# A two-helix minibinder against a Streptomyces helix-turn-helix protein

The starting design is a 63-residue minibinder that lays two helices against its target, a helix-turn-helix domain-containing protein from Streptomyces. All structures and outcomes here are computed predictions, not experimental measurements.

Target sequence: MNVRADVVALIRDGLSDRAIARELGVSRRTAGTIRRAVGAPSTRAIYALTPDQMWDRYAQPTYTGGHMDWTGPTNHSGVPIVKSCHVTYSARGMAFRRRYGRDPVGYVRAACDRKGCVAEEHVADAPMRAELNAQYNAIFGGAR

Starting design: SIPEHEATFERFIRQLKRLIAKAMMKGDYYLAAKHSFLMGLLQERYAEKMPLVIAEDRRRRGQ

Predicted starting complex, target first:
């Protein structure tokens, strides 16, 4: 069984099926067939990031305060999101689930003073924000 | 009053520290993380608010 050596060489160099098709003028289907024949994994599978890996890549720490800015995609309203395998995740919702191991109740927002923060330590669901606000008001809500 | 704000804050912090320790002893990591979150953010908000409270008190007293 002969396979195209030029295609195999590019597979071993790590090119995607799309890149091989562009470089050599073969179809992506042909490149994929040869890739399977030589037992090489798809480059999409090698470079595919999980939703959590995408979150790690896009959430960037600030200098102080333990905040994290979002450098990744946002929806039309400016909300930080992660898109993976046709599913859209809220970045702050992901941060909440990563820290607490459970689904949030209501919207997840930053409870800190930095707008847009996505830090795991700073996001809270609706009940947690209500508890924080209740404690704050017990301290300061005595009409002063 | 400023002393009452401080006393109430310190009482909440002591209670949250105790609740964190209890949750950790039970292996209830969700509850420990929740109490730790509340303590950290309450401390931050208190530290931000108290200078404003003091400054407002001074303005009302003509200082």

The binder's first helix meets the target around Ile139, using His5, Thr8, Phe9 and Phe12. Its second helix runs from target Tyr100, past Met128 and Leu132, to Tyr136 and Phe140, with the target loop carrying Ala111 and Asp113 alongside. Each design below mutates the best binder so far, the incumbent, and is compared with it.

## The edges of the interface

Relative to the starting design, His5 to Glu makes the predicted interaction with the target far weaker. In the first helix, His5 rests on target Phe140 and hydrogen-bonds to the backbone of target Ile139. The glutamate variant cannot be placed reliably, so its contacts are unknown. A carboxylate may be unwelcome near the backbone carbonyls at the end of a target helix. His5 stays.

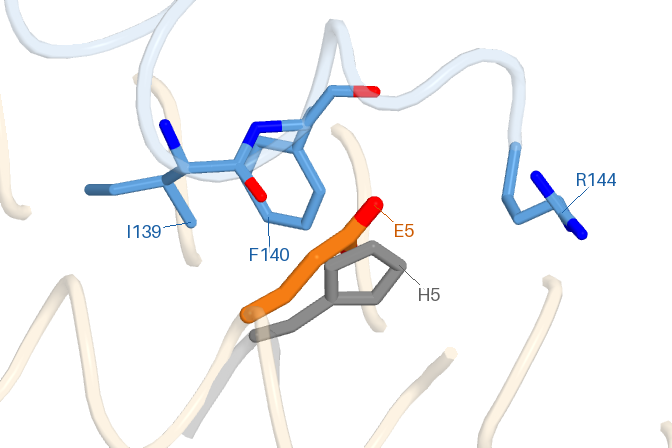
His5 to Glu, overlaid on the earlier pose, with the old side chain gray, the new one orange, and target Ile139, Phe140 and Arg144 blue. Each close-up shows one of several predicted models, with close polar atoms joined by dashes; the text goes by what most predictions agree on, which may be fewer bonds.

Glu48 to Lys is predicted to render the binder more potent at binding the target. Glu48, in the second helix, sits close to the like charge of target Asp113, whereas lysine forms a salt bridge with it. Binder Glu44 also ceases to crowd that aspartate, although binder Arg45 loses its hydrogen bond to the backbone of target Ala111. Exchanging repulsion for attraction probably explains the gain. This design becomes the incumbent.

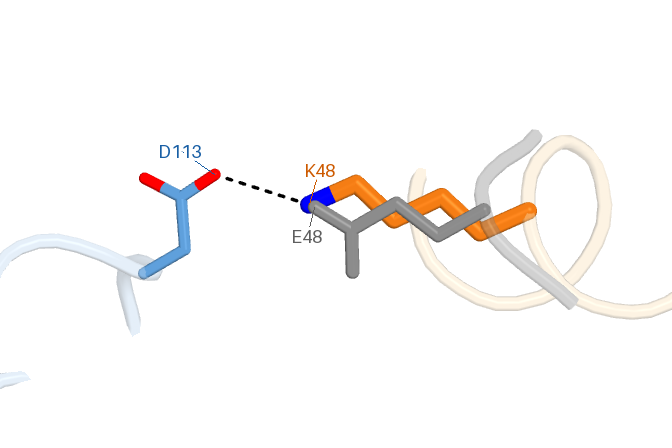
Glu48 to Lys beside target Asp113.

## Along the target helix from Glu131 to Phe140

The variant combining Phe9 to Trp with Tyr46 to Ser shows far poorer predicted binding. In the incumbent, these residues approach target Ile139 from different helices, and Tyr46 also touches target Phe140. No dependable pose emerges for the variant. Tryptophan may be too bulky, or serine may leave nonpolar surface uncovered, but the pair does not separate these explanations. Neither is kept.

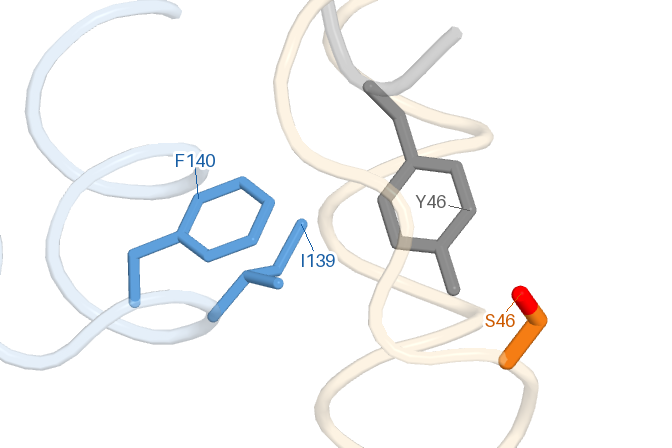
Tyr46 to Ser, overlaid on the earlier pose, with target Ile139 and Phe140.

Relative to the incumbent, Tyr30 to Arg with Leu42 to Met makes the modelled interaction much weaker. Early in the second helix, Tyr30 lies against target Tyr100 and Arg102; arginine keeps the former contact and hydrogen-bonds to the backbone of target Arg98 and Arg99. At mid-helix, methionine retains leucine's contacts with target Leu132, Gln135 and Ile139 and adds Tyr136. These contacts do not explain the drop, and both mutations are discarded.

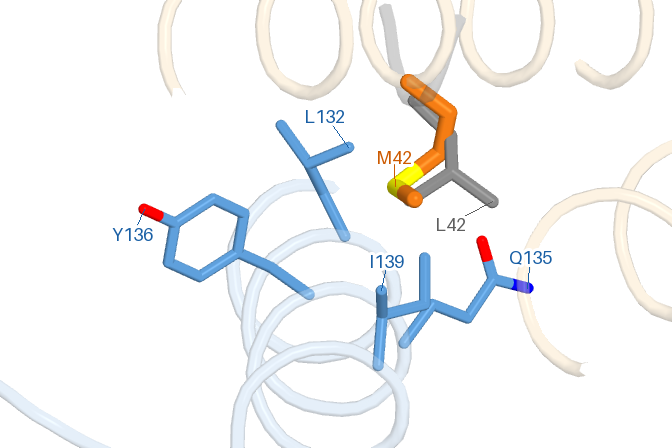
Leu42 to Met among target Leu132, Gln135, Tyr136 and Ile139.

Leu42 to Arg is expected to leave the binder far less potent at binding the target. The leucine occupies a largely nonpolar patch between target Leu132 and Ile139, and with arginine the binder has no well-defined placement. Burying a charge there is probably costly. Leu42 remains.

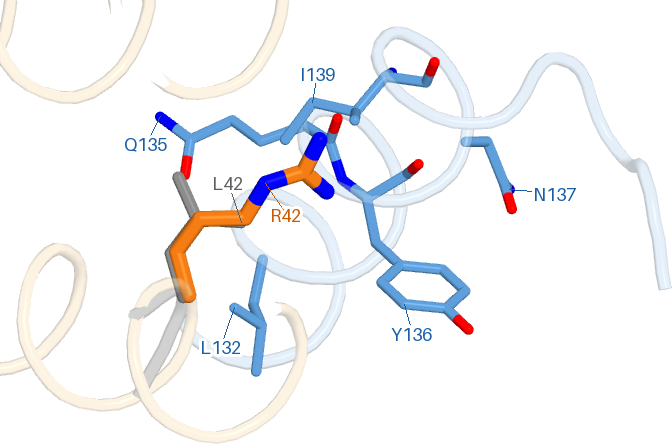
Leu42 to Arg, overlaid on the earlier pose, near target Leu132, Gln135, Tyr136 and Ile139.

The design with His5 to Ile and Lys49 to Glu shows essentially unchanged predicted binding. Ile5 gives up histidine's backbone hydrogen bond but touches target Phe140 and Ala143. Late in the second helix, Glu49 still lies against target Tyr136 and Phe140, trading lysine's hydrogen bond to the target Arg144 backbone for one to Tyr136. Binder Tyr46 loses contact with target Ile139. The His5 hydrogen bond thus seems dispensable, unless the mutations offset each other. The incumbent stands.

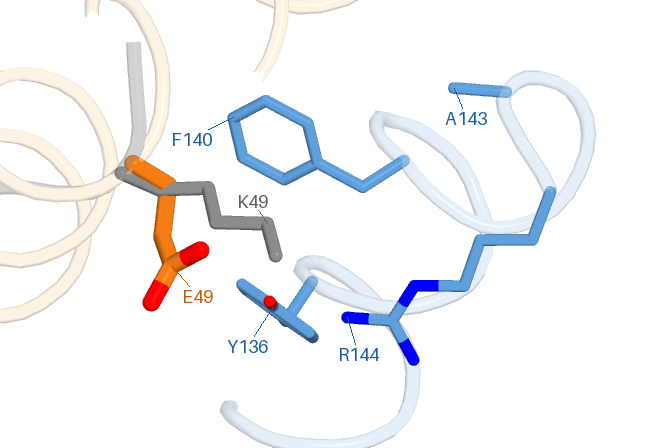
Lys49 to Glu with target Tyr136, Phe140, Ala143 and Arg144.

Phe12 to Ile together with Leu16 to Tyr makes the computed interaction stronger than the incumbent's. Both sit in the first helix. Ile12 keeps phenylalanine's contacts with target Gln135 and Ile139 while releasing Ala138. Leu16 only grazes target Gln135, whereas tyrosine lies against it and hydrogen-bonds to target Glu131. Binder Leu42 also gains contact with target Tyr136. Tyrosine's longer reach and hydroxyl plausibly help, though neither mutation is tested alone. Both are carried forward.

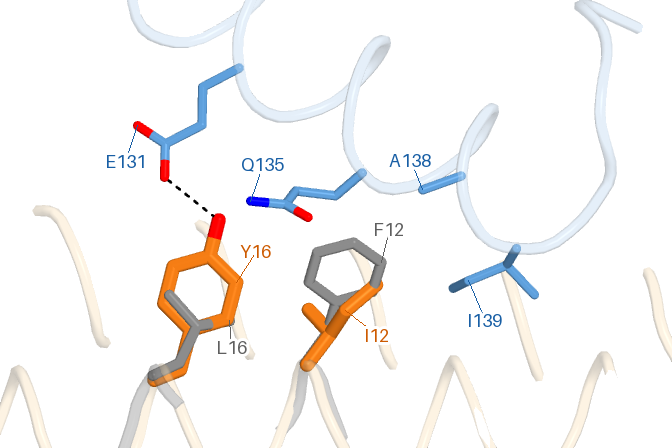
Phe12 to Ile and Leu16 to Tyr facing target Glu131, Gln135, Ala138 and Ile139.

## The patch around target Arg99 and Tyr100

The variant carrying Lys34 to His and Phe37 to Asp shows better predicted binding. In the second helix, Lys34 touches target Met128; histidine keeps this contact, adds target Tyr100 and hydrogen-bonds to target Arg102. Phe37 lies against target His122, Val123, Ala124 and Met128. Aspartate takes different partners, forming a salt bridge with target Arg99, hydrogen-bonding to Tyr100 and touching Glu121.

Nearby, binder Tyr30 exchanges target Arg102 for Arg99 and Gly101, and binder Leu41 gains target Cys112. Well-matched polar contacts appear to outweigh the lost aromatic packing. The pair shares the credit, and this design becomes the incumbent.

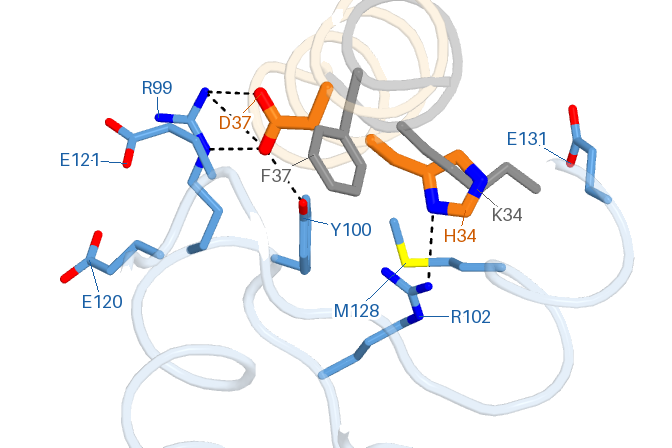
Lys34 to His and Phe37 to Asp with target Arg99, Tyr100, Arg102, Glu121 and Met128.

His34 to Tyr with Lys49 to Arg is predicted to leave the binder about equally potent at binding. Tyr34 still meets target Tyr100 and Met128 but lacks the hydrogen bond to Arg102. Arg49 lies on target Tyr136 and Phe140 as lysine does, and binder Leu38 gains target Leu132. Preserved packing may be enough at both mutated positions. Neither mutation is adopted.

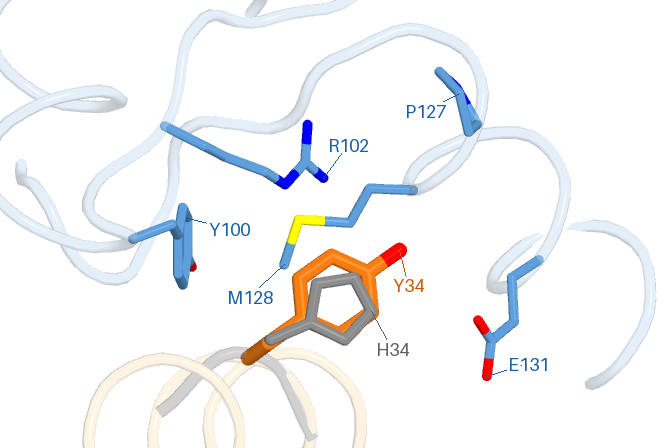
His34 to Tyr near target Tyr100, Arg102 and Met128.

The design with Ala33 to Ser and Val53 to Thr shows about the same modelled binding as the incumbent. These mutations add hydroxyls at opposite ends of the second helix's contact face. Ser33 keeps alanine's contacts with target Arg99 and Tyr100, while Thr53 only brushes target Phe140, against which valine rests. Binder His34 loses its hydrogen bond to target Arg102. Such modest changes in shape seem tolerated, and the incumbent is retained.

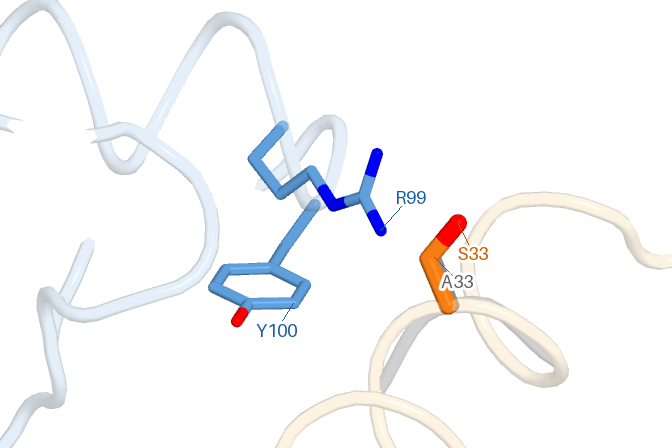
Ala33 to Ser beside target Arg99 and Tyr100.

Relative to the incumbent, Asp37 to Gly with Met50 to Ile makes the predicted interaction weaker. Glycine forfeits the salt bridge to target Arg99 and the hydrogen bond to Tyr100, while Ile50 preserves methionine's contact with target Phe140. Binder His34 loses its bond to target Arg102, and binder Leu41 leaves target Cys112. The missing carboxylate is a likely cause, perhaps with glycine's low helix propensity, but Ile50 may contribute. Both are dropped.

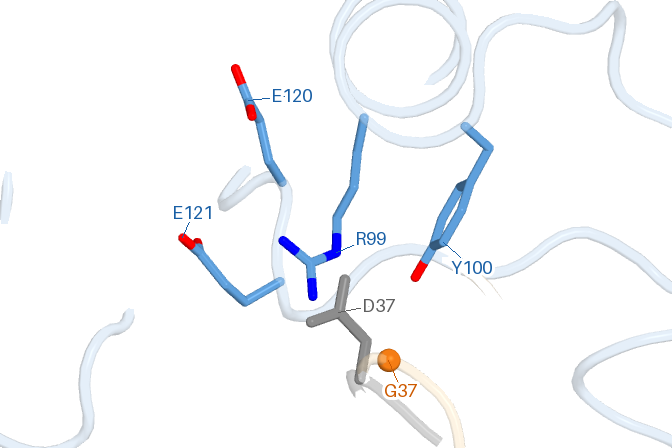
Asp37 to Gly with target Arg99, Tyr100, Glu120 and Glu121.

Asp37 to Ile with Leu42 to His is expected to render the binder far less potent at binding. The variant yields no trustworthy arrangement from which to read contacts. Isoleucine cannot reproduce aspartate's polar bonds to target Arg99 and Tyr100, and histidine brings a polar ring to the patch by target Leu132. Either mismatch could matter, and the incumbent stays.

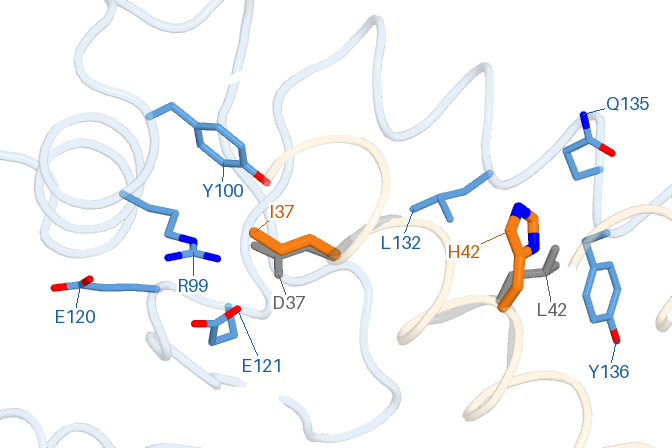
Asp37 to Ile and Leu42 to His with target Arg99, Tyr100, Leu132, Gln135 and Tyr136.

The Asp37 to Tyr variant shows much poorer predicted binding. Tyrosine leaves target Arg99 and Tyr100 to lie against Ala111, Glu121, His122 and Met128, hydrogen-bonding to the His122 backbone. Meanwhile, binder Leu41 loses target Cys112 and His122, and binder His34 loses its bond to target Arg102. This single mutation isolates position 37: the ring's new contacts apparently cannot repay the lost salt bridge and disturbed neighbours. Asp37 is kept.

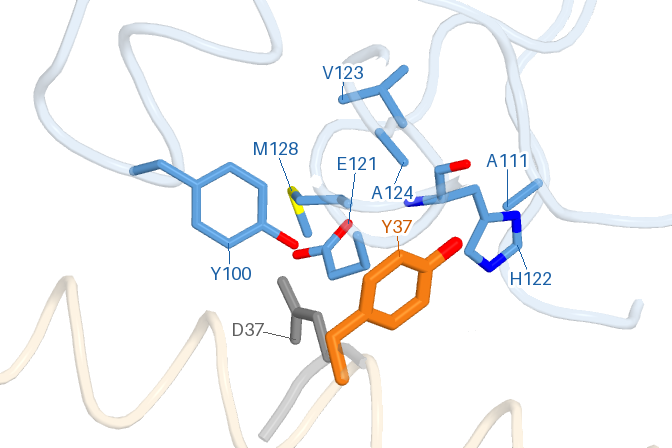
Asp37 to Tyr among target Tyr100, Ala111, Glu121, His122 and Met128.

Asp37 to Asn with Leu41 to Val makes the computed interaction weaker than the incumbent's. Asparagine hydrogen-bonds to target Arg99 and Tyr100 but has no charge for a salt bridge. One turn along, valine keeps target Ala111 and Leu132 but falls short of Cys112 and His122. Binder Leu42 and Arg45 also lose target Leu132, although binder Leu38 gains it. Lost charge and shorter reach may both count, and neither mutation is retained.

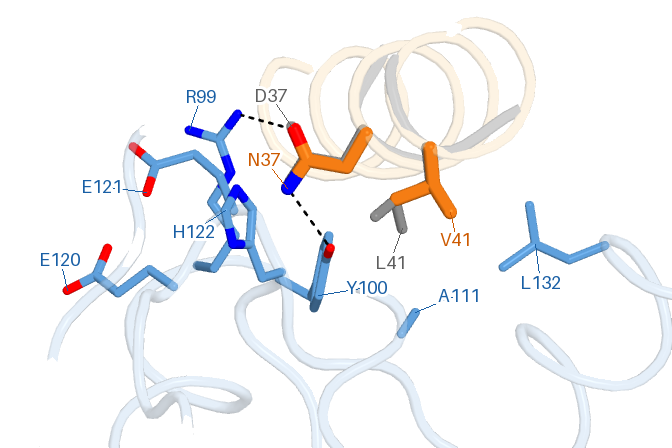
Asp37 to Asn and Leu41 to Val with target Arg99, Tyr100, Ala111, His122 and Leu132.

## Around target Phe140 and Met128

His5 to Arg with Tyr46 to Gly is predicted to leave binding potency about equal to the incumbent's. Arg5 preserves histidine's contacts with target Ile139 and Phe140 and adds a hydrogen bond to the target Gly141 backbone. Gly46 surrenders nearly all of tyrosine's packing on the same patch. The ring is evidently not essential here, although arginine may compensate for its absence. This casts some suspicion on Trp9 in the earlier pairing with Ser46. The incumbent is unchanged.

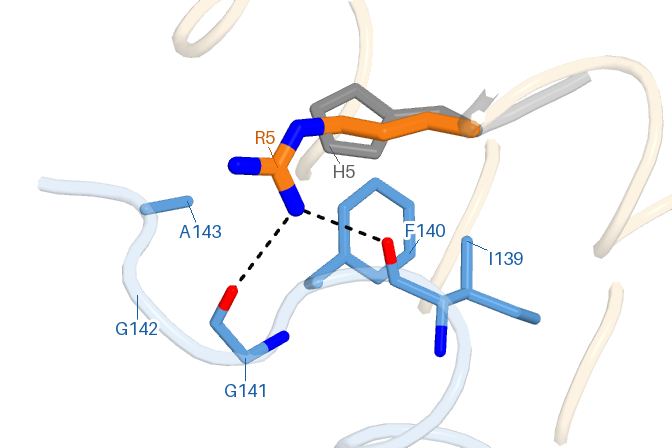
His5 to Arg beside target Ile139, Phe140 and Gly141.

The variant with Leu38 to Tyr and Lys49 to Asp shows far poorer modelled binding. In the middle of the second helix, Tyr38 keeps leucine's contacts with target Met128 and Glu131 and adds a hydrogen bond to the latter. Asp49 hydrogen-bonds to target Tyr136 but loses Phe140. Elsewhere, binder Tyr16 and Ala33 lose their packing against target Gln135 and Tyr100, respectively. The larger ring may displace its neighbours, or aspartate may be too short where lysine, arginine and glutamate all reach. Both are discarded.

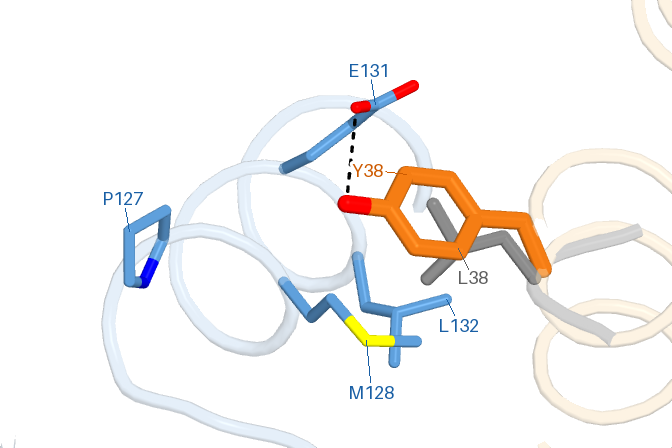
Leu38 to Tyr near target Pro127, Met128, Glu131 and Leu132.

Relative to the incumbent, Ile12 to Ser with His34 to Gln makes the predicted interaction neither clearly stronger nor weaker. Ser12 replaces packing against target Gln135 and Ile139 with a hydrogen bond to Gln135. Gln34 reproduces histidine's contacts with target Tyr100, Met128 and Arg102, while binder Ala33 loses target Tyr100. Both mutated positions seem to accept polar side chains that find partners. Neither mutation is carried forward.

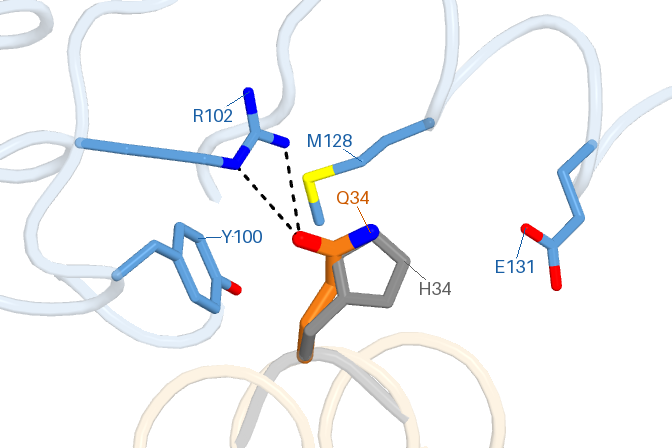
His34 to Gln with target Tyr100, Arg102, Met128 and Glu131.

## The whole interface

The best design overall carries Glu48 to Lys, Phe12 to Ile, Leu16 to Tyr, Lys34 to His and Phe37 to Asp. It is predicted to bind far better than the starting design, and its interface is modelled with confidence.

Final design: SIPEHEATFERIIRQYKRLIAKAMMKGDYYLAAHHSDLMGLLQERYAKKMPLVIAEDRRRRGQ

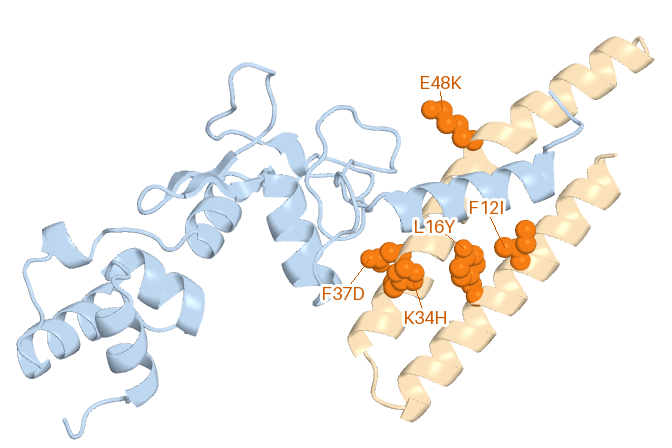
The final complex, with the target pale blue, the binder pale orange and the side chains that differ from the start as orange spheres.

The predictions favor a nonpolar centre flanked by complementary charges. Binder Leu41 and Leu42 cover the surface around target Leu132, while binder Asp37 pairs with target Arg99 and binder Lys48 with target Asp113. In the first helix, they favor Tyr16 reaching target Glu131, in company with Ile12. Binder positions 5, 12, 33, 34, 49 and 53 allow some variety in the combinations tried, with position 34 accepting histidine, glutamine or tyrosine against target Tyr100 and Met128.

The predictions argue against glutamate at binder positions 5 and 48, arginine at 42 and tyrosine at 37. Less directly, paired mutations caution against any other loss of the charge at 37, replacing Leu42, shortening the side chains at 41 or 49, and enlarging those at 9 or 38.